# Interface mutations in a minibinder against a BLUF domain-containing protein

The target is a BLUF domain-containing protein.

Target sequence: MISLTYLSTATTPFSPADLRELLRASRERNHANELTGMLLHAGGHFIQTLEGAEDVVDATFTRIERDHRHRNVYVALRDDVDTRTFPEWSMGFETLGPDETALLPGFNDYLRGRPMSPEDTQAFGRPGIFHRLFRDKMR

Starting binder sequence: SKEVEEAERILKELDEYGKKYSDDIKRILAIRLINLALDLIIASPNVSEEDKKKMVEILRKVAKIFAEGGLVNPSEAKLYSDLYLALAMELEAR

The two are predicted to dock like this:
Amino acid sequence: MISLTYLSTATTPFSPADLRELLRASRERNHANELTGMLLHAGGHFIQTLEGAEDVVDATFTRIERDHRHRNVYVALRDDVDTRTFPEWSMGFETLGPDETALLPGFNDYLRGRPMSPEDTQAFGRPGIFHRLFRDKMR
Amino acid sequence: SKEVEEAERILKELDEYGKKYSDDIKRILAIRLINLALDLIIASPNVSEEDKKKMVEILRKVAKIFAEGGLVNPSEAKLYSDLYLALAMELEAR
């Protein structure tokens, strides 16, 4: 299977309702396709890692690349992998507080976390380091 | 190392020809540099201090190129500049 990480820039600001709907629709679709990973939205930018069967990841990325809600979509990492880094697919974004996100299926609070030590980054591999650097700079 | 040699070529490309390159070419070079820096970060126990220092200098120079109008969209230029500075700091911490 492969691990694919891309960066992109939102074409217009995403409202809290837009982010909740993006989370809901993406979680449903990615679960049905047996895709795991992480999507982060911060500072008007996206970073996402997708893990799964190569043909499914590539087809999913083609659909994402055509989405008019973002532009400048560039693949940063593409690796052949034997194991998943992420146990499920989840999404993190800054525009909601803890009370608003407490019951959102598939939401993660990664963007609210503290900077990790360099030793912690080994557990996440290349995608995890990239997501951490994005978090630390974009929020 | 091979990563540092390629990163030096990317810096030279951006420094000498960056004003003539399209944003798409700059983004391709930008992503490649990120990959090279991540490879050194992962390999850091086995990377010489000389190679780490060289990569840090390259990352900071390219960050400045992007911050000083590297791409048409200023927000996107800032994204890449900030990522290079973060990569440099990560290497220095290793």

All structures and binding effects described here are inferred by computation, not measured.

## Round 1

The starting binder, the first parent sequence, receives D to A at position 24. In helix 2, D24 hydrogen-bonds to target Y74. The mutant is predicted to bind about as well as before and is set aside. A24 makes no steady contact, while binder I31 picks up target V75, so the hydrogen bond appears dispensable here.

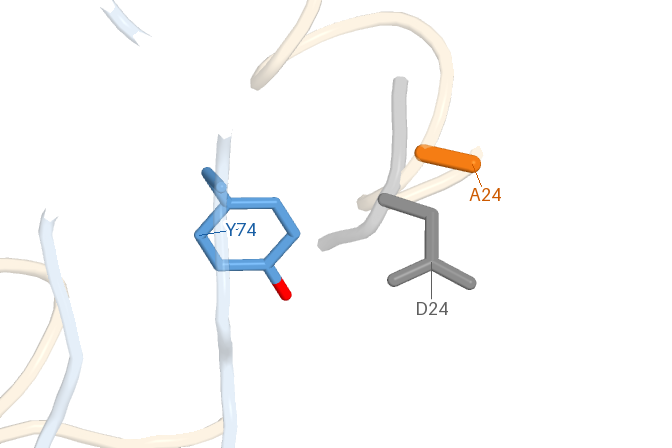
D to A at position 24 beside target Y74, with the old side chain gray, the new one orange and the target blue. Only one of the repeated predictions is pictured each time, with dashes for its possible hydrogen bonds; some don't hold up in repeat predictions, and the text doesn't count them.

## Round 2

A to I at position 93 enlarges a helix 4 residue that only grazes target P118. The mutation has a neutral influence on predicted binding and is not kept. I93 does rest against P118, but this added nonpolar contact seems to be worth little.

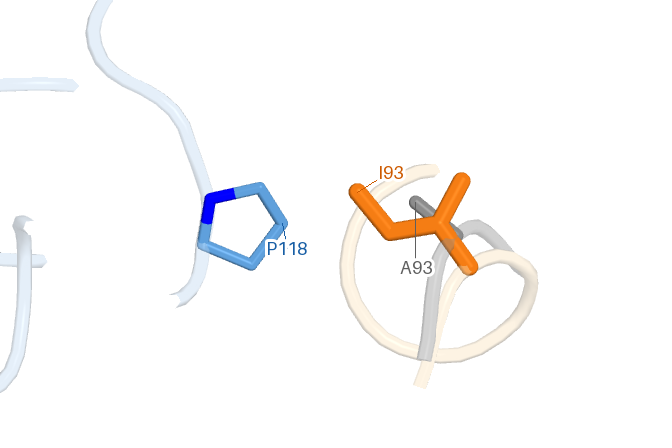
A to I at position 93, beside target P118.

## Round 3

E to W at position 90 replaces a helix 4 glutamate that forms a salt bridge with target R132. Relative to the parent sequence, it is expected to be highly detrimental and is dropped. The complex cannot be modelled reliably. Lost charge, the bulk of the indole ring, or both could be responsible.

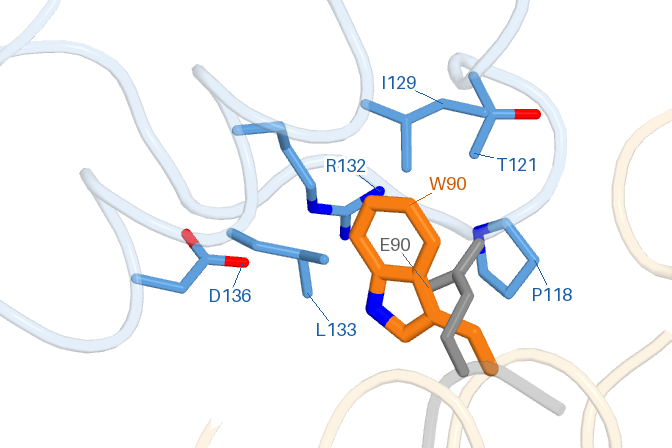
E to W at position 90, among target residues including P118, R132 and L133.

## Round 4

D to E at position 82 lengthens an acidic helix 4 side chain lying against target K137. The prediction classes this mutant as affinity-neutral, and the parent sequence stands. E82 forms a salt bridge with K137 and also reaches target M138. The cost of ordering and desolvating a flexible, charged side chain may offset these gains.

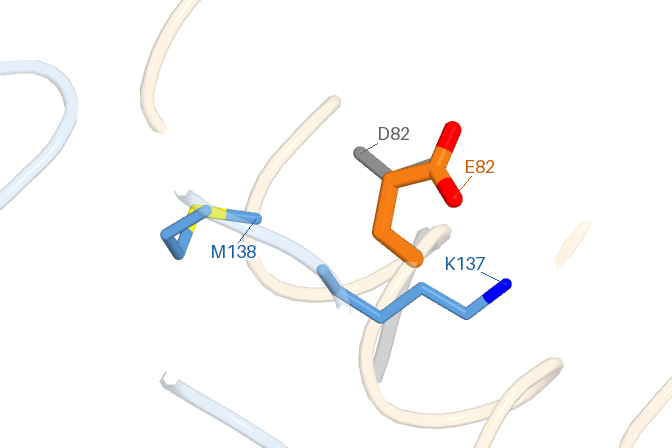
D to E at position 82, with target K137 and M138.

## Round 5

D to Y at position 82 puts an aromatic ring in place of the same aspartate next to target K137. This makes the binder bind worse in the prediction, so D82 stays. No dependable binding geometry emerges. Since glutamate is tolerated, the site may prefer a negative charge or a slimmer side chain.

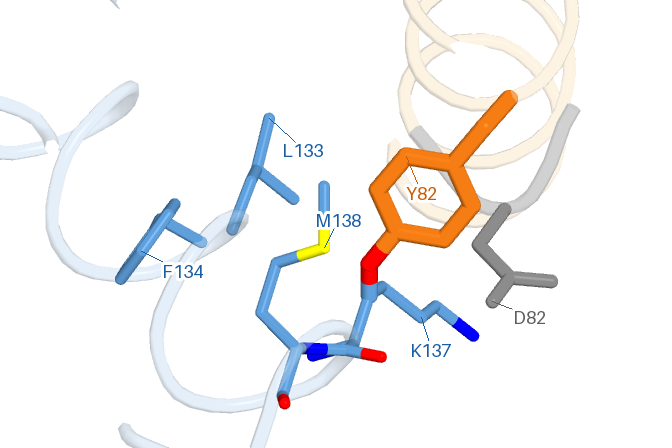
D to Y at position 82, with target L133, F134, K137 and M138.

## Round 6

D to L at position 39 removes the helix 2 carboxylate that pairs with target R126. The mutation strongly disfavors computed binding and is discarded. The binder's placement becomes uncertain, plausibly because leucine offers the arginine neither an opposite charge nor a side-chain hydrogen bond.

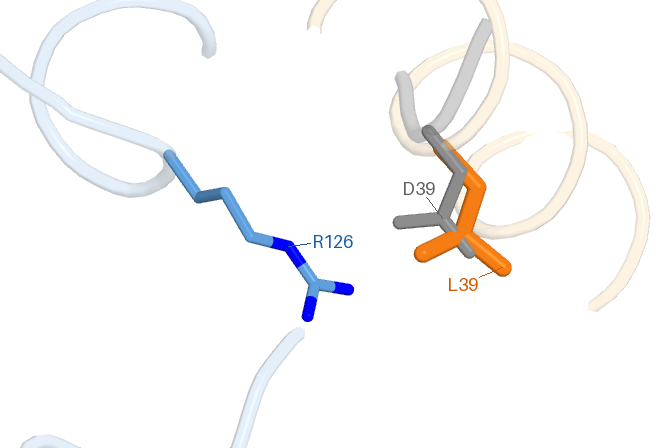
D to L at position 39, beside target R126.

## Round 7

L to F at position 38 alters a helix 2 residue nestled against target L77, I129 and F130. It is predicted to be detrimental compared with the parent sequence, which is retained. The new contacts cannot be assigned with confidence, but a larger, rigid ring may fit this hydrophobic patch less well than leucine.

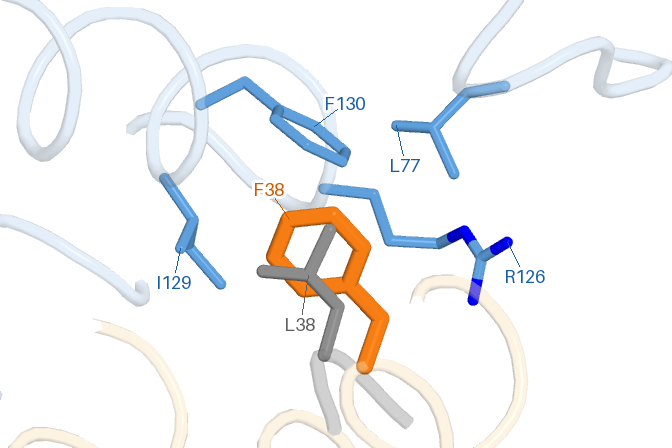
L to F at position 38, with target L77, R126, I129 and F130.

## Round 8

Helix 4 takes three mutations: E to D at position 76, Y to L at position 80 and E to S at position 90. Binder E76 touches and hydrogen-bonds to target N72, Y80 brushes target L7 and Y74, and E90 pairs with target R132. The mutant is computed to be strongly affinity-reducing and is rejected. It yields no trustworthy complex. Shortening three side chains may withdraw several supports at once, but none can be singled out.

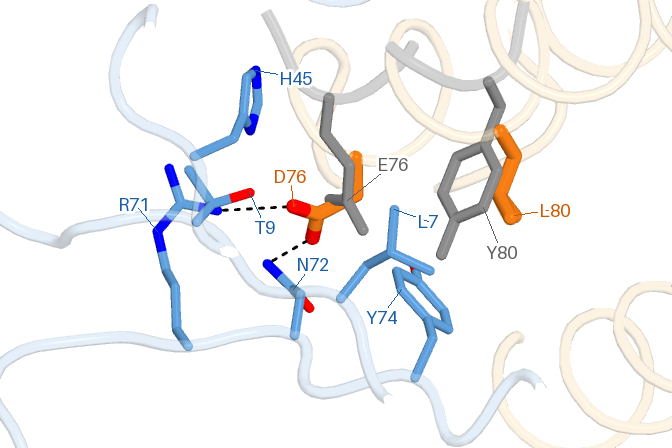
E to D at position 76 and Y to L at position 80, with target residues including L7, N72 and Y74.

## Round 9

E to D at position 90 shortens the partner of target R132 while preserving its charge. The binder is predicted to bind essentially no differently, and E90 stays. D90 loses the salt bridge and lies against target L133 instead. That bridge therefore seems inessential, suggesting that tryptophan fares badly through its bulk or the absence of any negative charge here.

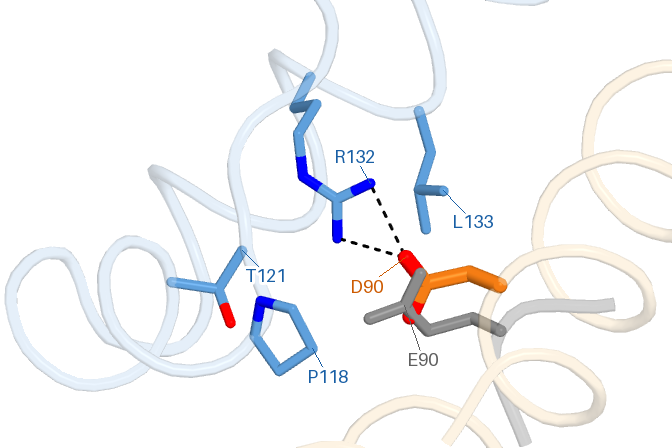
E to D at position 90, with target P118, T121, R132 and L133.

## Round 10

This round combines R to Q at position 27, N to H at position 35 and R to K at position 94. In helix 2, R27 hydrogen-bonds to target N72 and Y74, and N35 to target R126 and the A76 backbone. The binder's terminal R94 touches target P118 and hydrogen-bonds to T121. Together the mutations heavily disfavor predicted binding, and none is kept. No reliable arrangement is found. Hydrogen bonds depend on reach and direction, which all three mutations alter, but their individual effects are unresolved.

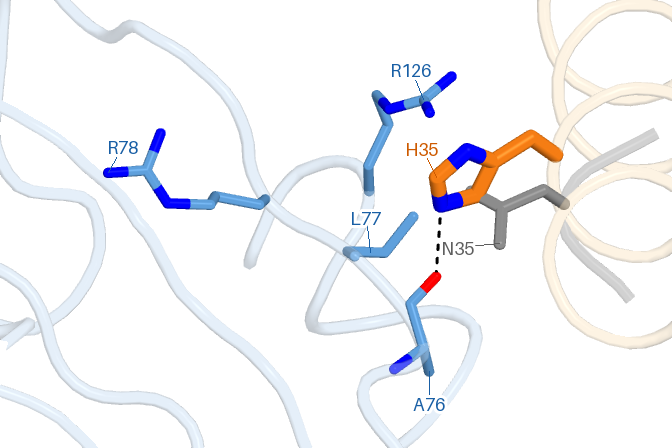
N to H at position 35, with target A76, L77, R78 and R126.

## Round 11

D to W at position 39 exchanges the salt-bridge partner of target R126 for a large aromatic residue. Against the parent sequence, it is expected to be severely detrimental and is dropped. The binding mode is again uncertain. Although tryptophan can stack on arginine, this result and that for leucine suggest a need for a small, acidic side chain.

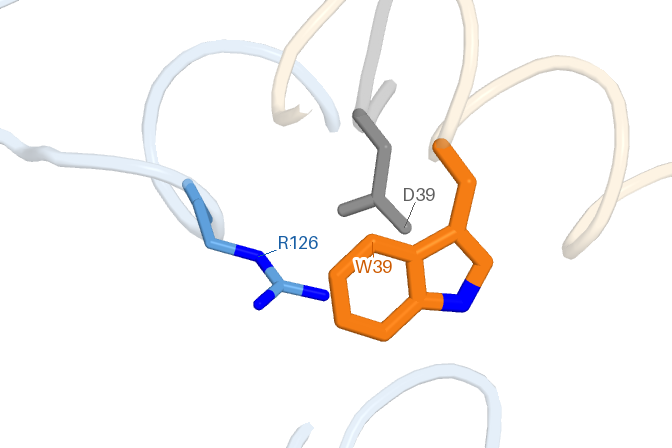
D to W at position 39, beside target R126.

## Round 12

I to V at position 42 trims a helix 2 residue that contacts target R126 and I129. The mutant is classed as affinity-enhancing in the prediction and becomes the parent sequence. V42 keeps the contact with R126 but releases I129, while binder L38 now also meets R126. The smaller side chain may let the helix settle more comfortably against this arginine.

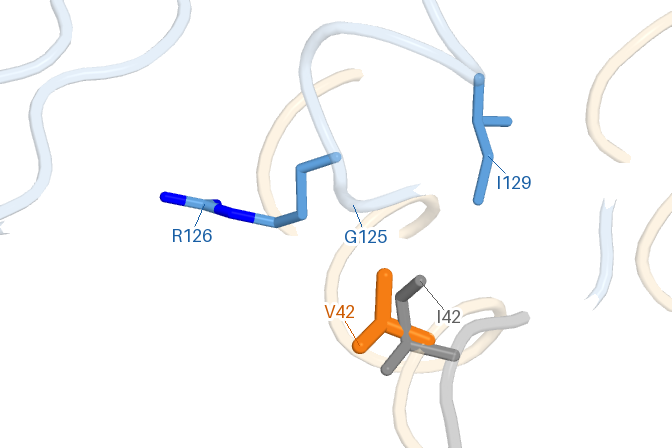
I to V at position 42, with target G125, R126 and I129.

## Round 13

L to V at position 79 shortens a helix 4 residue seated against target H45, F134 and M138. The modelled binder binds far worse, so L79 remains. V79 only skims target L7 and M138. Contacts shift elsewhere too: binder L83 gains target M138, for example, while binder D24 loses its hydrogen bond to target Y74 and binder I31 leaves that ring. Valine probably lacks the reach to fill the site, disturbing the wider interface.

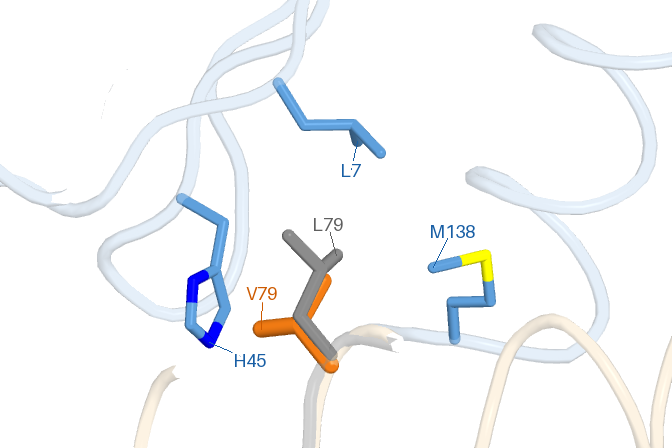
L to V at position 79 near target L7, H45 and M138, with the old binder overlaid on the new pose.

## Round 14

E to R at position 76 reverses the charge of a helix 4 residue that, in the current parent sequence, lightly touches target T9, H45 and N72. The mutation strongly disfavors predicted binding and is not adopted. R76 lies against target Y74, which loses its hydrogen bond to binder D24. Binder R27 and V42 also lose their packing against target N72 and R126, respectively. Repulsion from nearby target R71 may contribute.

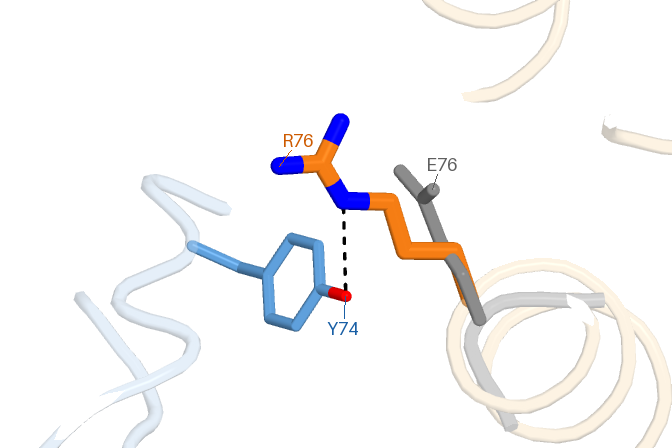
E to R at position 76 near target Y74, with the old binder overlaid on the new pose.

## Round 15

N to D at position 73 adds a negative charge to a binder loop residue with no steady target contact. It is predicted to be beneficial relative to the parent sequence and is carried forward. D73 forms a salt bridge with target R71, binder S75 gains a backbone hydrogen bond to target H45, and binder D82 reaches target M138. The new charge pair probably helps outweigh two drawbacks: binder R27 now lies near the like-charged R71, and binder I31 leaves target Y74.

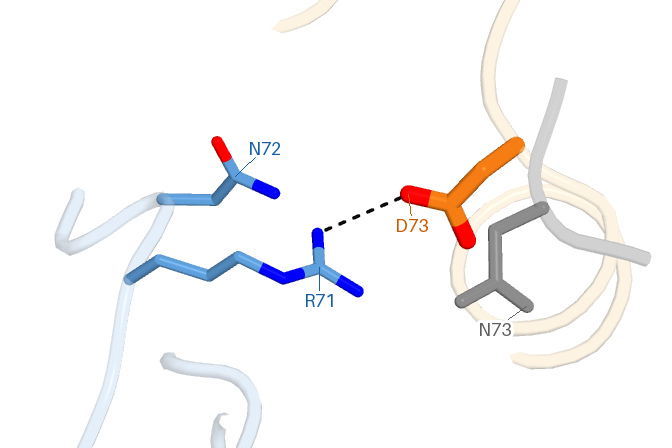
N to D at position 73, with target R71 and N72.

## Round 16

D to V at position 24 replaces the hydrogen-bond partner of target Y74 with a branched, nonpolar residue. The mutant is computed to be affinity-reducing, and D24 stays. V24 has no lasting contact. Binder R27 and I31 gain interactions with Y74, but R27 loses packing against target N72, and binder S75 loses a hydrogen bond to target H45. Because alanine is tolerated in an earlier parent sequence, valine's branched shape, which suits helices poorly, may matter more than the missing carboxylate.

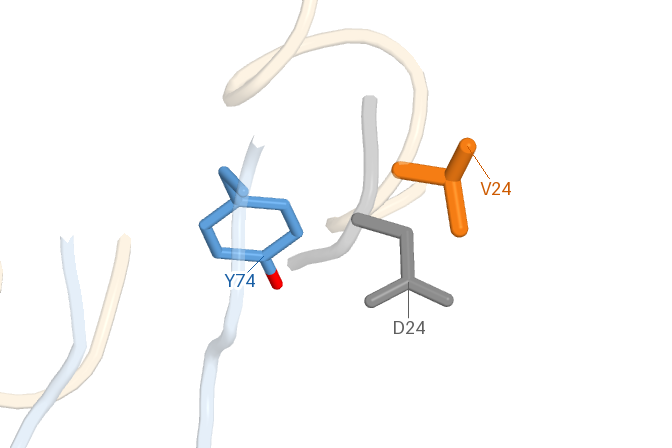
D to V at position 24, beside target Y74.

## Round 17

L to H at position 38 introduces a polar ring where leucine contacts target L77, R126, I129 and F130. This is predicted to make the binder bind much worse, and it is rejected. No convincing complex is obtained. Together with the phenylalanine result, this suggests that the patch favors leucine's shape and further penalizes burying polar atoms.

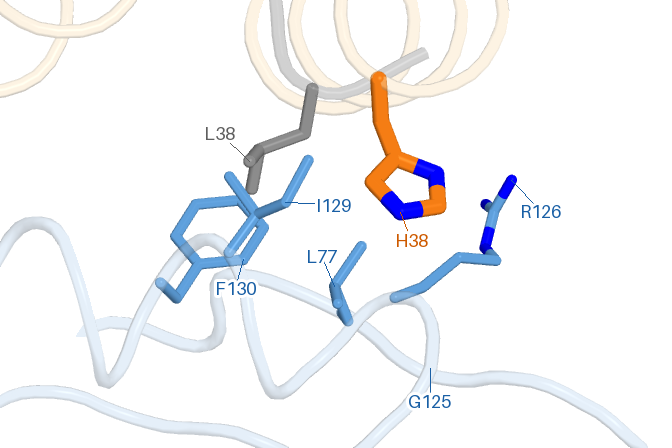
L to H at position 38, among target residues including L77, I129 and F130.

## Round 18

I to R at position 28 places a long, charged side chain in helix 2, where isoleucine rests against target Y74. The mutation favors modelled binding and joins the parent sequence. R28 retains the contact, and binder D24 and I31 now also press against Y74. The flexible arginine may allow its neighbors to gather more closely around the ring.

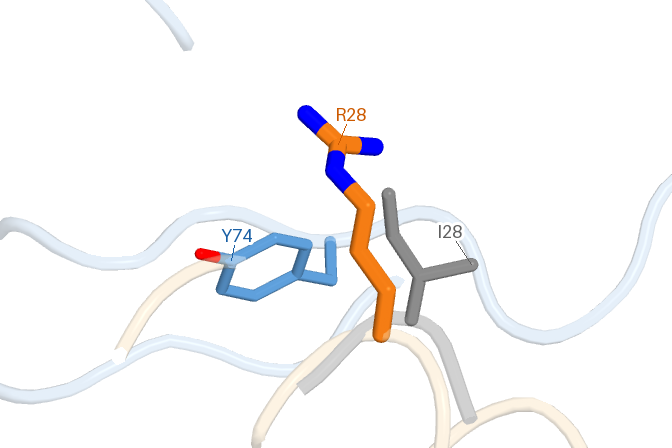
I to R at position 28, beside target Y74.

## Round 19

This round combines I to V at position 31, L to V at position 36 and D to E at position 82. Binder I31 contacts target L7, Y74 and A76, binder L36 has no steady target partner, and binder D82 lies against target K137. Relative to the parent sequence, the set is expected to benefit binding, and all three are kept.

V31 retains Y74 and A76, V36 still makes no steady contact, and E82 adds target M138. Binder N35 gains a backbone hydrogen bond to target R126 and binder E76 settles against target N72, while binder S75 loses a hydrogen bond to target H45. A subtle adjustment of fit may explain the gain. No single mutation can be credited, and E82 alone is predicted to be neutral in the starting binder.

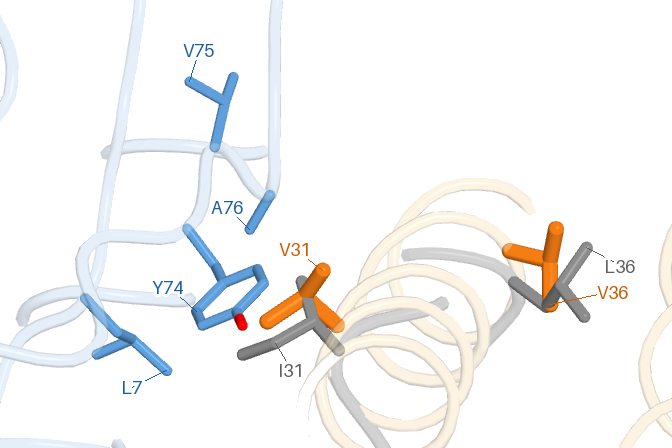
I to V at position 31 and L to V at position 36, with target L7, Y74, V75 and A76.

## The resulting design and the target's preferences

The best design comes from round 19 and is predicted to bind far better than the start, with a confidently modelled interface. It carries the new residues R28, V31, V36, V42, D73 and E82.

Final binder sequence: SKEVEEAERILKELDEYGKKYSDDIKRRLAVRLINVALDLIVASPNVSEEDKKKMVEILRKVAKIFAEGGLVDPSEAKLYSELYLALAMELEAR

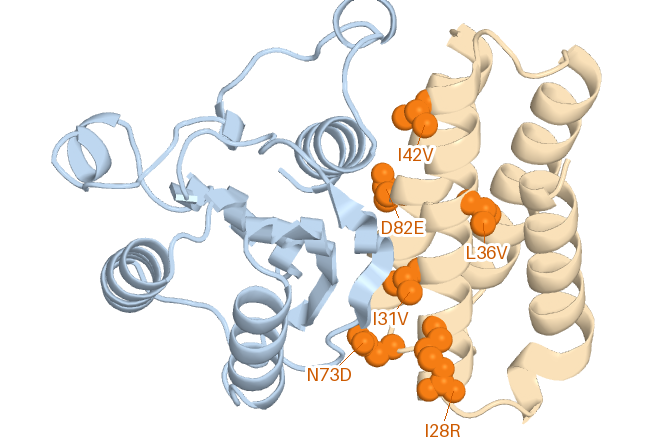
The whole final complex, with the target pale blue, the binder pale orange and side chains that differ from the start as orange spheres.

The predictions favor a hydrophobic center built from aliphatic side chains of closely matched size. Leucine suits binder position 38, against target L77, I129 and F130, and position 79, against target H45, F134 and M138. Binder I34, L83 and L87 extend this surface, although they are not varied. Valine is preferred to isoleucine at position 42.

Around that center, the predictions favor acidic binder residues facing target arginines: D39 for R126, and D73 and E76 for R71. Positions 82 and 90, near target K137 and R132, accept either aspartate or glutamate. Binder D24, R27, R28 and V31 surround target Y74, while binder N35 hydrogen-bonds to target R126 and the A76 backbone.

The predictions argue against rings at binder position 38, bulky aromatics at 39, 82 and 90, leucine at 39, valine at 24 or 79, and arginine at 76. They favor a binder that fills the hydrophobic patches without crowding them and keeps negative charge beside the target's basic residues.